# Reshaping nanobody loops against a Kushneria DUF218 protein

Polar and charged groups on a protein surface are already well served by water. A binder has to repay each one it covers, while holding its own flexible loops in a shape that fits. That was the problem here for a nanobody (VHH) and a site of helices, loops and a little strand on a DUF218 domain-containing protein from Kushneria.

Target sequence, possibly one domain of the protein: MEQHSKVQHAHATDIIETLPVNEHSDVIFVLGSAHSHDDIARVTAERFKTFERAIVISGYSDESSNIKSLIVALGVPSSRIECEHKASNTLENFLYSKALLDMASPRRSIEIVCKDYSAPRVYLTALKTLKEWKIGIHPYRLNAVTPTIFLQKFMAETHKIGKYASKGHITSPDAIGFNPDIFIDRA

Starting nanobody: QVQLQESGGGLVQAGGSLRLSCAASGRTDPLGATGWFRQAPGKEREFVAAIIFKKGIPKYVDSVKGRFTISRDNSKNTVYLEMNSLKPEDTAVYYCGASVDDDDDDDFDLYADYWGQGTQVTVSS

Structure prediction before any mutation:
Amino acid sequence: MEQHSKVQHAHATDIIETLPVNEHSDVIFVLGSAHSHDDIARVTAERFKTFERAIVISGYSDESSNIKSLIVALGVPSSRIECEHKASNTLENFLYSKALLDMASPRRSIEIVCKDYSAPRVYLTALKTLKEWKIGIHPYRLNAVTPTIFLQKFMAETHKIGKYASKGHITSPDAIGFNPDIFIDRA
Amino acid sequence: QVQLQESGGGLVQAGGSLRLSCAASGRTDPLGATGWFRQAPGKEREFVAAIIFKKGIPKYVDSVKGRFTISRDNSKNTVYLEMNSLKPEDTAVYYCGASVDDDDDDDFDLYADYWGQGTQVTVSS
Repeated sequence: MEQHSKVQHAHATDIIETLPVNEHSDVIFVLGSAHSHDDIARVTAERFKTFERAIVISGYSDESSNIKSLIVALGVPSSRIECEHKASNTLENFLYSKALLDMASPRRSIEIVCKDYSAPRVYLTALKTLKEWKIGIHPYRLNAVTPTIFLQKFMAETHKIGKYASKGHITSPDAIGFNPDIFIDRA
Repeated sequence: QVQLQESGGGLVQAGGSLRLSCAASGRTDPLGATGWFRQAPGKEREFVAAIIFKKGIPKYVDSVKGRFTISRDNSKNTVYLEMNSLKPEDTAVYYCGASVDDDDDDDFDLYADYWGQGTQVTVSS
């Protein structure tokens, strides 16, 4: 029982950790969230300070503006940050931000800051919407997400990946080398 | 962590009404959705209704549309399920569920991160 959970958790972690990195991209792309804006801002400011570049934040309503304000308070110039305000899901984050991303990234090179449990789906969405881009993922863990909650959310992500692949919203999960046994529900 | 406390269940005659409450306590600030599931004897737990906090838009299973209303009182960390025109087939244990911060609102009806203990609703003929 607990040994099986540890195997599932290890597989999830391995998948996330093997996603591409791109620490010297043209642009940092930040997906908005309903909560945890402080954590997102700290991670984003750290990425900016490691290698300074444009930041694009996409989110619903005031999410991106709130995150921007916190990043600015951490010392990042406001002029380096552009916001998109209408996206309400991952696909829309990419579609509605495309013009901003194109303007910020002459080399078509992006680093995406996103929650670790959704990182595989975010990457597959990026492959679909940003064809011929050099894509890297910088995942982070929300403080409220315990290991048990992480595994539950990652298992839900496998269902979302199947659903969205069938809708044509994302690239096939074959692109990230998912172990087929992860998709088999033990319950 | 998060604790969920349901209340408002009971016995009611067909055609009657009940209002269920789900009060959340503890570290509730990262919650992005709260909803209701139910389980009748010998059956699997099924989704009933949810509210996704980001948009404030309710979601319902077809069998309760037009009869049940979910709503949220932000000031009290409480979500309500107003159940009208109750039928014997609505008899079940009703569970409150809550989820940490959801980025996409399409899939809450699949699972919750936290569960309450349940409250019995019995609808008699």

All structures and binding outcomes here were computed, not measured. Residues are numbered sequentially along each chain, with no antibody numbering scheme. A script chose changes to the binder, and each mutant was built on the running best and compared with it. The starting design had no reliably modelled position on the target.

## 1. L31T/D101S

L31T/D101S in the binder was expected to lower affinity for the target. The changes put small hydroxyl-bearing residues in place of a CDR1 leucine and a CDR3 aspartate. Neither parent nor mutant docked convincingly, so no contact could explain the difference, and the starting design stayed.

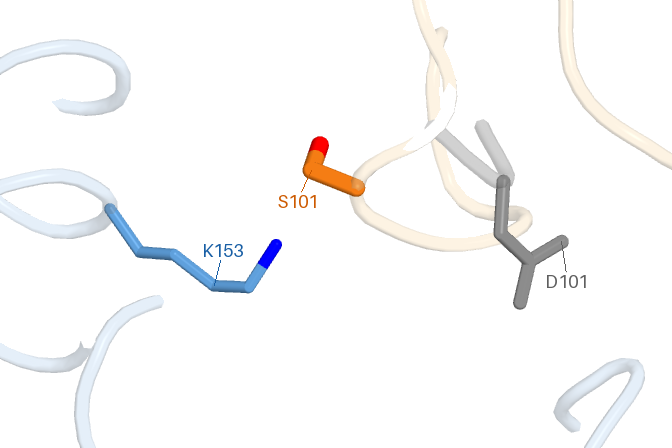
D101S near target Lys153, with the old binder laid onto the new pose; close-ups show old side chains in gray, new ones in orange and target residues in blue. Each close-up shows one of several predicted models, with close polar atoms joined by dashes; the text counts only contacts that most of the models share.

## 2. D29G/L31I

With D29G/L31I, the predicted result was a looser binder than the running best. CDR1 lost a charge and gained a flexible glycine and a β-branched isoleucine. The placement remained uncertain, and the pair was dropped.

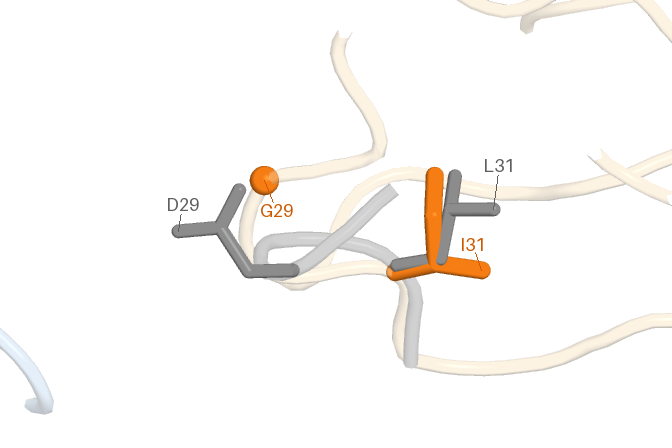
D29G/L31I, with the old binder laid onto the new pose and no target residue close enough to draw.

## 3. D101W

Next came D101W, by prediction probably a worse binder. A large indole replaced a short carboxylate in CDR3, but the added surface brought no dependable binding mode. The change was not kept.

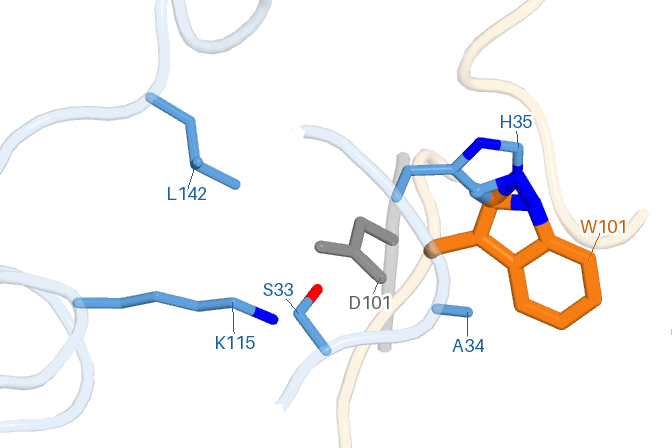
D101W with target Ser33, Ala34, His35, Lys115 and Leu142.

## 4. D113S

D113S was expected to weaken binding. It removed a negative charge near the end of CDR3 while leaving the position small and polar. With no trustworthy complex to inspect, the cause stayed unknown, and the aspartate was retained.

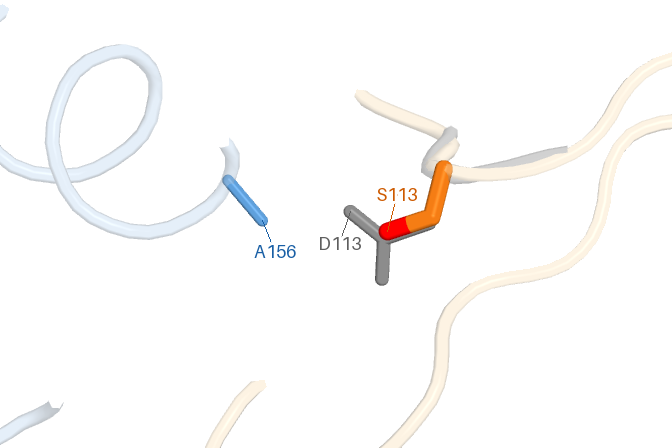
D113S near target Ala156, with the old binder laid onto the new pose.

## 5. L31I/V100D/Y111R

The L31I/V100D/Y111R mutant was modelled as binding more loosely than the running best. Alongside a conservative CDR1 swap, it traded an aliphatic and an aromatic residue in CDR3 for charged ones. Docking was again unresolved, and all three were discarded.

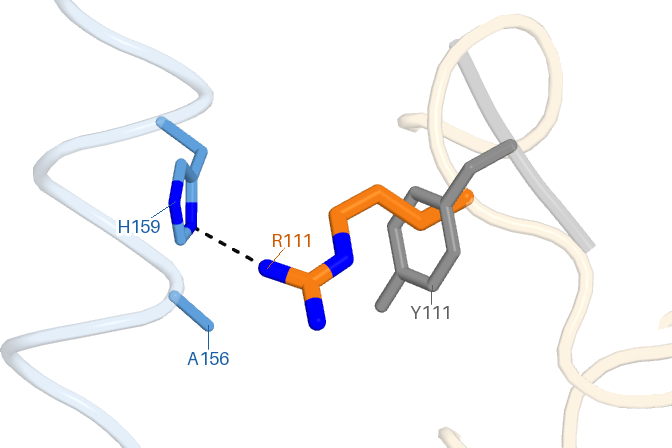
Y111R near target Ala156 and His159, with the old binder laid onto the new pose.

## 6. D106F/Y114D

For D106F/Y114D, the prediction was probably a worse binder. The pair moved an acid later in CDR3 and an aromatic ring earlier, preserving net charge. No credible interface emerged, so the starting design remained the running best.

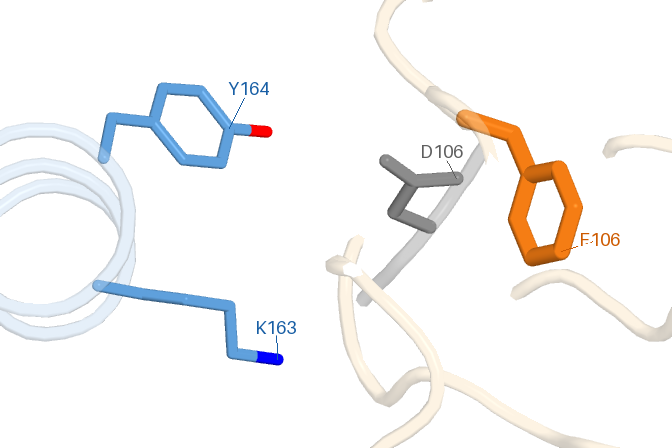
D106F with target Lys163 and Tyr164.

## 7. K54S/D103N

K54S/D103N was expected to raise affinity, and became the running best. The nanobody now took up a defined position, with its CDR2 Ser54 against target Ala34 and its CDR3 Asn103 just grazing target Lys160. A short serine may have fitted beside that target loop more easily than a long, charged lysine. The two changes were never tested separately, however, and such sparse contacts hardly explained the improvement.

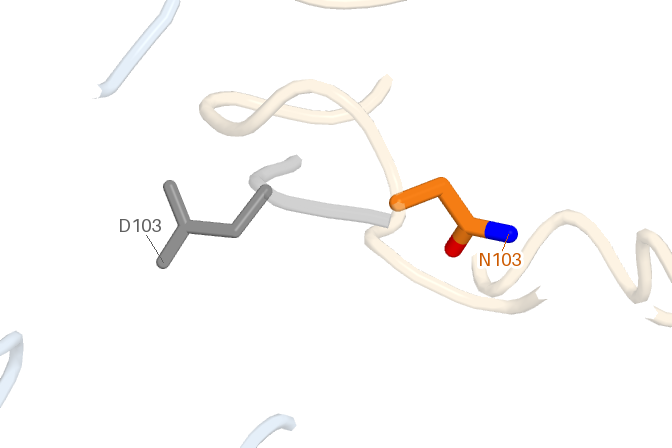
D103N, with the old binder laid onto the new pose and no target residue close enough to draw.

## 8. P30I/G32A/V100I

P30I/G32A/V100I gave a predicted tighter binder than the running best, and all three changes were carried forward. In CDR1, Pro30 had rested on target His35, whereas Ile30 hydrogen-bonded to it through the backbone and packed against target Ala144. Replacing proline frees a backbone NH, which may have allowed that bond. Ala32, like the glycine before it, touched the target only lightly.

In CDR3, Ile100 kept the valine's backbone bond to His35 but leaned on target Lys153 instead of Ala144. Binder Asp105 and Tyr111 also gained packing against target Tyr164 and Lys160, respectively. The credit belonged to the set as a whole.

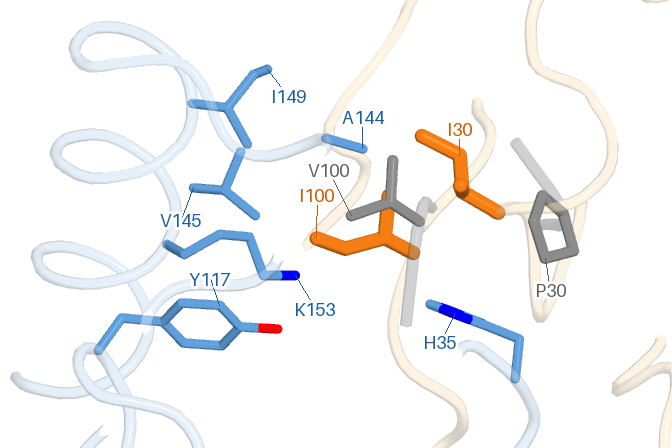
V100I and P30I with target His35, Tyr117, Ala144, Val145, Ile149 and Lys153.

## 9. I100W/D107E

The entry for I100W/D107E read as a far worse binder by prediction, and it was set aside. Both changes lay in CDR3. Trp100 spread over target Tyr117, Leu142, Val145, Ile149 and Lys153 but lacked the backbone bond to His35. Glu107 kept the salt bridge to target Lys163 and added one to Lys167.

The binder shifted, however. Although its Asp102 reached target Ala34, its Ile30 left Ala144, its Tyr111 left Lys160, and its Asp104 lost a bond to the target's Thr90 backbone. The bulky indole plausibly displaced the loops, so that local gains came at the expense of the wider fit.

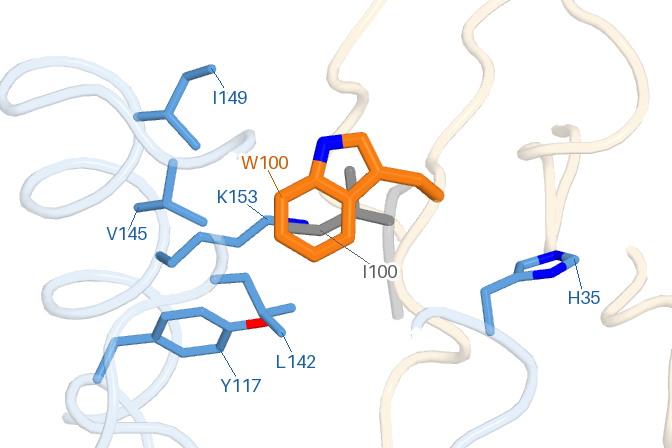
I100W with target His35, Tyr117, Leu142, Val145, Ile149 and Lys153.

## 10. S99D

S99D was expected to increase affinity and was adopted. Ser99, at the start of CDR3, had only brushed target Lys153, while Asp99 formed a salt bridge with it. Binder Asp107 also gained a backbone hydrogen bond to target Lys163, although Asp104 lost packing on target Asn89 and its bonds to Thr90. This single change could take the credit, most likely because it placed a carboxylate within reach of the lysine's positive charge.

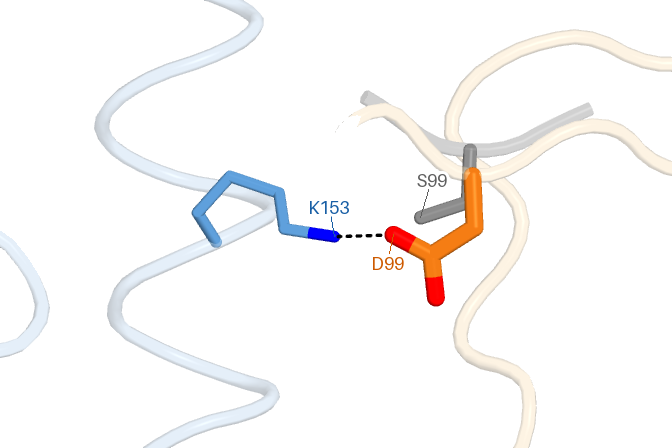
S99D with target Lys153.

## 11. L110R/Y111S

L110R/Y111S came out as a looser predicted binder than the running best, and was dropped. In CDR3, Leu110 had made no lasting contact, whereas Arg110 packed on and hydrogen-bonded to target His159. Tyr111 had lain across target Ala156, His159 and Lys160, with a backbone bond to Lys153, and Ser111 kept none of this.

Binder Asp104 and Asp107 found salt bridges to target Arg121 and Lys160, but backbone bonds to target Asn89, Lys163 and Tyr164 disappeared. The new polar contacts apparently could not replace those bonds and a broad ring seated on the helix.

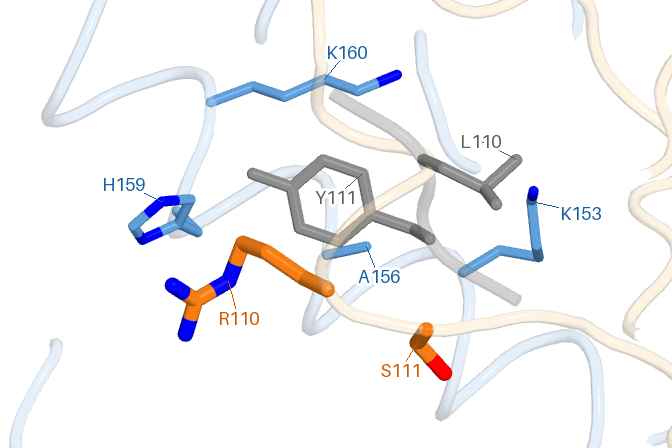
Y111S and L110R with target Lys153, Ala156, His159 and Lys160.

## 12. D101E/D109E

Then came D101E/D109E, computed to be probably a worse binder and not retained. Each CDR3 acid grew by one methylene. Asp101 had bridged both Lys115 and Lys153 of the target and hydrogen-bonded to Tyr117. Glu101 kept the Lys115 and Tyr117 interactions but merely packed on Lys153. Glu109 lost the aspartate's bridge to target Lys163, and binder Asp104 lost its backbone bond to Asn89. With charge unchanged, the result suggested that side-chain length mattered too.

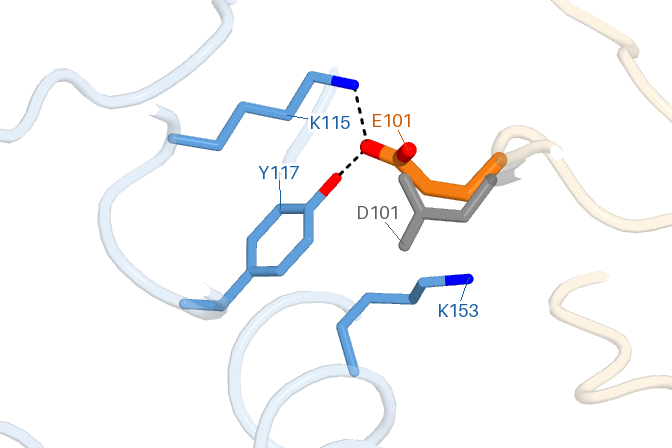
D101E with target Lys115, Tyr117 and Lys153.

## 13. D104T/D105M/Y111S

D104T/D105M/Y111S was expected to reduce affinity, so the running best stood. Binder Asp104 had hydrogen-bonded to target Asn89 and Tyr164 and packed on Lys160 and Tyr164, while Asp105 had bonded to Tyr164 and His169. Thr104 only skimmed Tyr164, and Met105 made no steady contact. Ser111 again failed to cover the tyrosine's patch, staying in faint contact with target Lys153 and Ala156. Three CDR3 attachments weakened together, so their costs could not be separated.

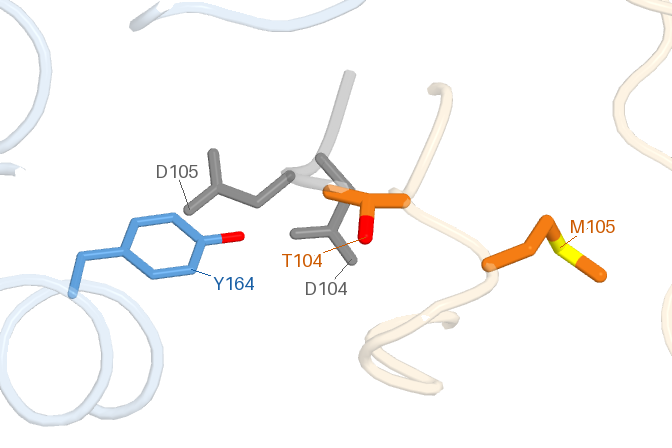
D104T and D105M near target Tyr164, with the old binder laid onto the new pose.

## 14. N103D/D113V

N103D/D113V yielded a tighter predicted binder and became the running best. Asn103 had hovered at the edge of several target residues, including Arg121. The restored aspartate formed a salt bridge with that arginine and packed on Asn89, which suggested that the earlier gain had not depended on asparagine.

At the end of CDR3, Val113 gave up the aspartate's bridge to target Lys153 but packed on Ile149, Gln152 and Lys153. A nonpolar side chain plausibly suited this helix face, where binder Asp99 and Asp101 already offered the lysine charge partners. Binder Lys55 also gained a hydrogen bond to target Ser88. Neither change was tested alone.

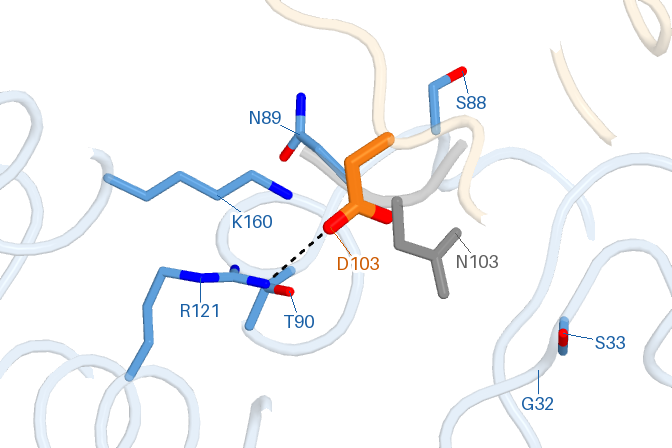
N103D with target Gly32, Ser33, Ser88, Asn89, Thr90, Arg121 and Lys160.

## 15. K55W/D105F

K55W/D105F was logged as a probable loss in predicted binding and left behind. In CDR2, Trp55 still packed on target Tyr60, but made only packing contact with Ser88, to which the lysine had hydrogen-bonded. In CDR3, Phe105 had no stable partner, whereas Asp105 had bonded to target Tyr164 and bridged to Lys167. Binder Asp104 picked up packing on Tyr164, apparently too little to compensate. Like methionine before it, phenylalanine offered no polar group to this polar spot.

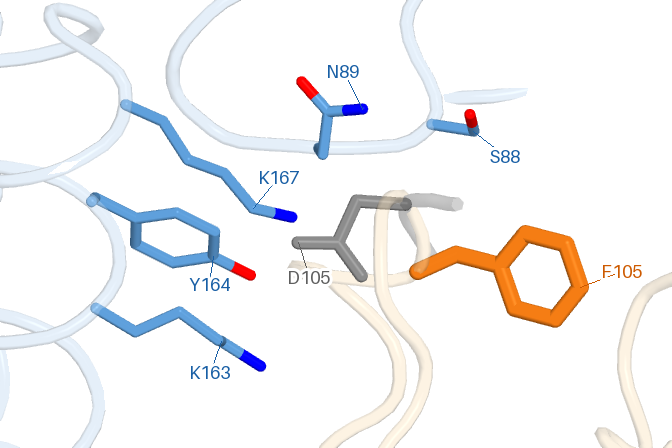
D105F with target Ser88, Asn89, Lys163, Tyr164 and Lys167.

## 16. R27W/D101F

R27W/D101F was expected to lower affinity sharply, and was rejected. In CDR1, Trp27 packed on target Ala144, which the arginine had scarcely reached. Phe101 abandoned the aspartate's network with target Lys115, Tyr117 and Lys153 for the nonpolar Leu142, Ala144 and Val145.

The binder moved, gaining contacts through Ile100 and Asp106 but losing the hold of Ile30 on target His35 and Ala144 and the bond from Lys55 to Ser88. Removing a carboxylate that served two lysines was a likely cause, though the tryptophan may have contributed.

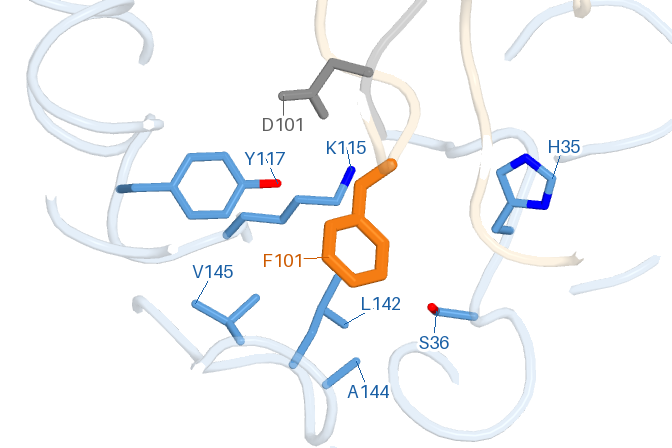
D101F with target His35, Ser36, Lys115, Tyr117, Leu142, Ala144 and Val145.

## 17. A32I/D104A/D107E

A32I/D104A/D107E was modelled as a much looser binder than the running best, and was not carried forward. In CDR1, Ile32 pressed more fully on target Ala34. In CDR3, Ala104 lost the aspartate's backbone bonds to target Ser88 and Asn89, hinting that the side chain had helped shape the loop. Glu107 only grazed target Lys163, where Asp107 had packed, made a backbone bond and also bridged to Lys167.

Binder Asp105 gained a bond to target His169 but lost its own Lys167 bridge, and Lys55 lost Ser88. One like-charge encounter, between binder Asp102 and target Glu63, gave way to another between binder Asp103 and target Glu157. The damage looked spread across the loop.

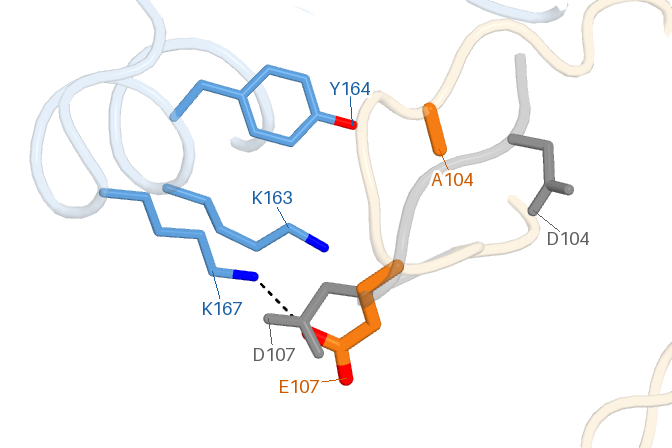
D104A and D107E near target Lys163, Tyr164 and Lys167, with the old binder laid onto the new pose.

## 18. D29N

For D29N, the prediction was probably a neutral change. Acid and amide alike made only glancing contact with target His35, so the charge at this CDR1 position seemed to matter little. The running best kept Asp29.

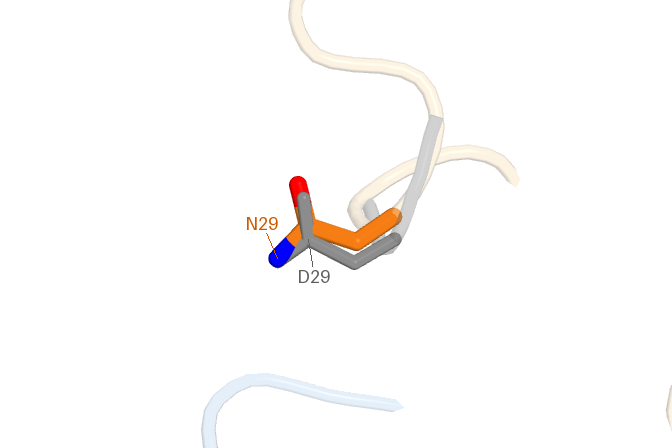
D29N, with no target residue close enough to draw.

## The overall best and what the target favored

The best design was mutant 14, carrying P30I/G32A/K54S/S99D/V100I/D113V relative to the start. It was predicted to bind far better than the starting nanobody, through a confidently modelled interface.

Final sequence: QVQLQESGGGLVQAGGSLRLSCAASGRTDILAATGWFRQAPGKEREFVAAIIFSKGIPKYVDSVKGRFTISRDNSKNTVYLEMNSLKPEDTAVYYCGADIDDDDDDDFDLYAVYWGQGTQVTVSS

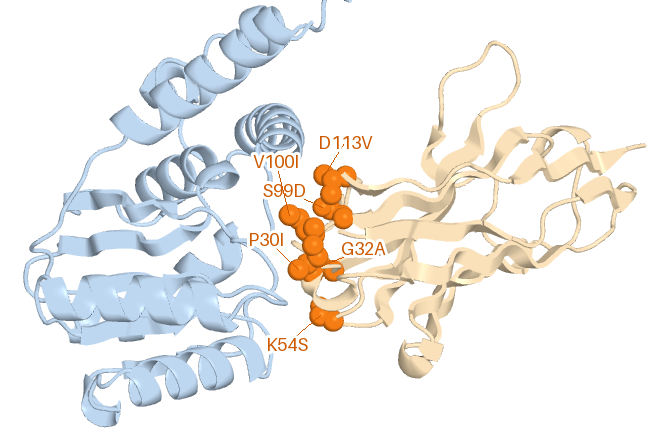
The whole final complex, with the target pale blue, the binder pale orange and side chains that differ from the start as orange spheres.

The predictions favored a CDR3 that met the target's basic residues with short, well-placed acids. Binder Asp99 paired with target Lys153, and Asp101 with Lys115, Lys153 and Tyr117. Asp103 paired with Arg121, Asp105 and Asp107 with Lys167, and Asp109 with Lys163. Binder Asp104 attached through its backbone to target Ser88 and Asn89, where Lys55 added a bond to Ser88 and packed on Tyr60. Binder Asp102 remained near target Glu63, a possible repulsion that no change addressed.

Around those charges, the models favored moderate aliphatic side chains at binder positions 30 and 100, with both backbones bonded to target His35. They also favored Val113 and Tyr114 against target Ile149, and the ring of Tyr111 across target Ala156, His159 and Lys160.

Designs fared worse in prediction when they put bulky aromatics at binder positions 100 or 101, nonpolar residues at 105 or serine at 111, replaced Asp104, or lengthened the aspartates at 101, 107 or 109 to glutamate. Most of that evidence came from combined changes. Taken together, it favored preserving the backbone bonds and the reach of each acid over adding hydrophobic bulk.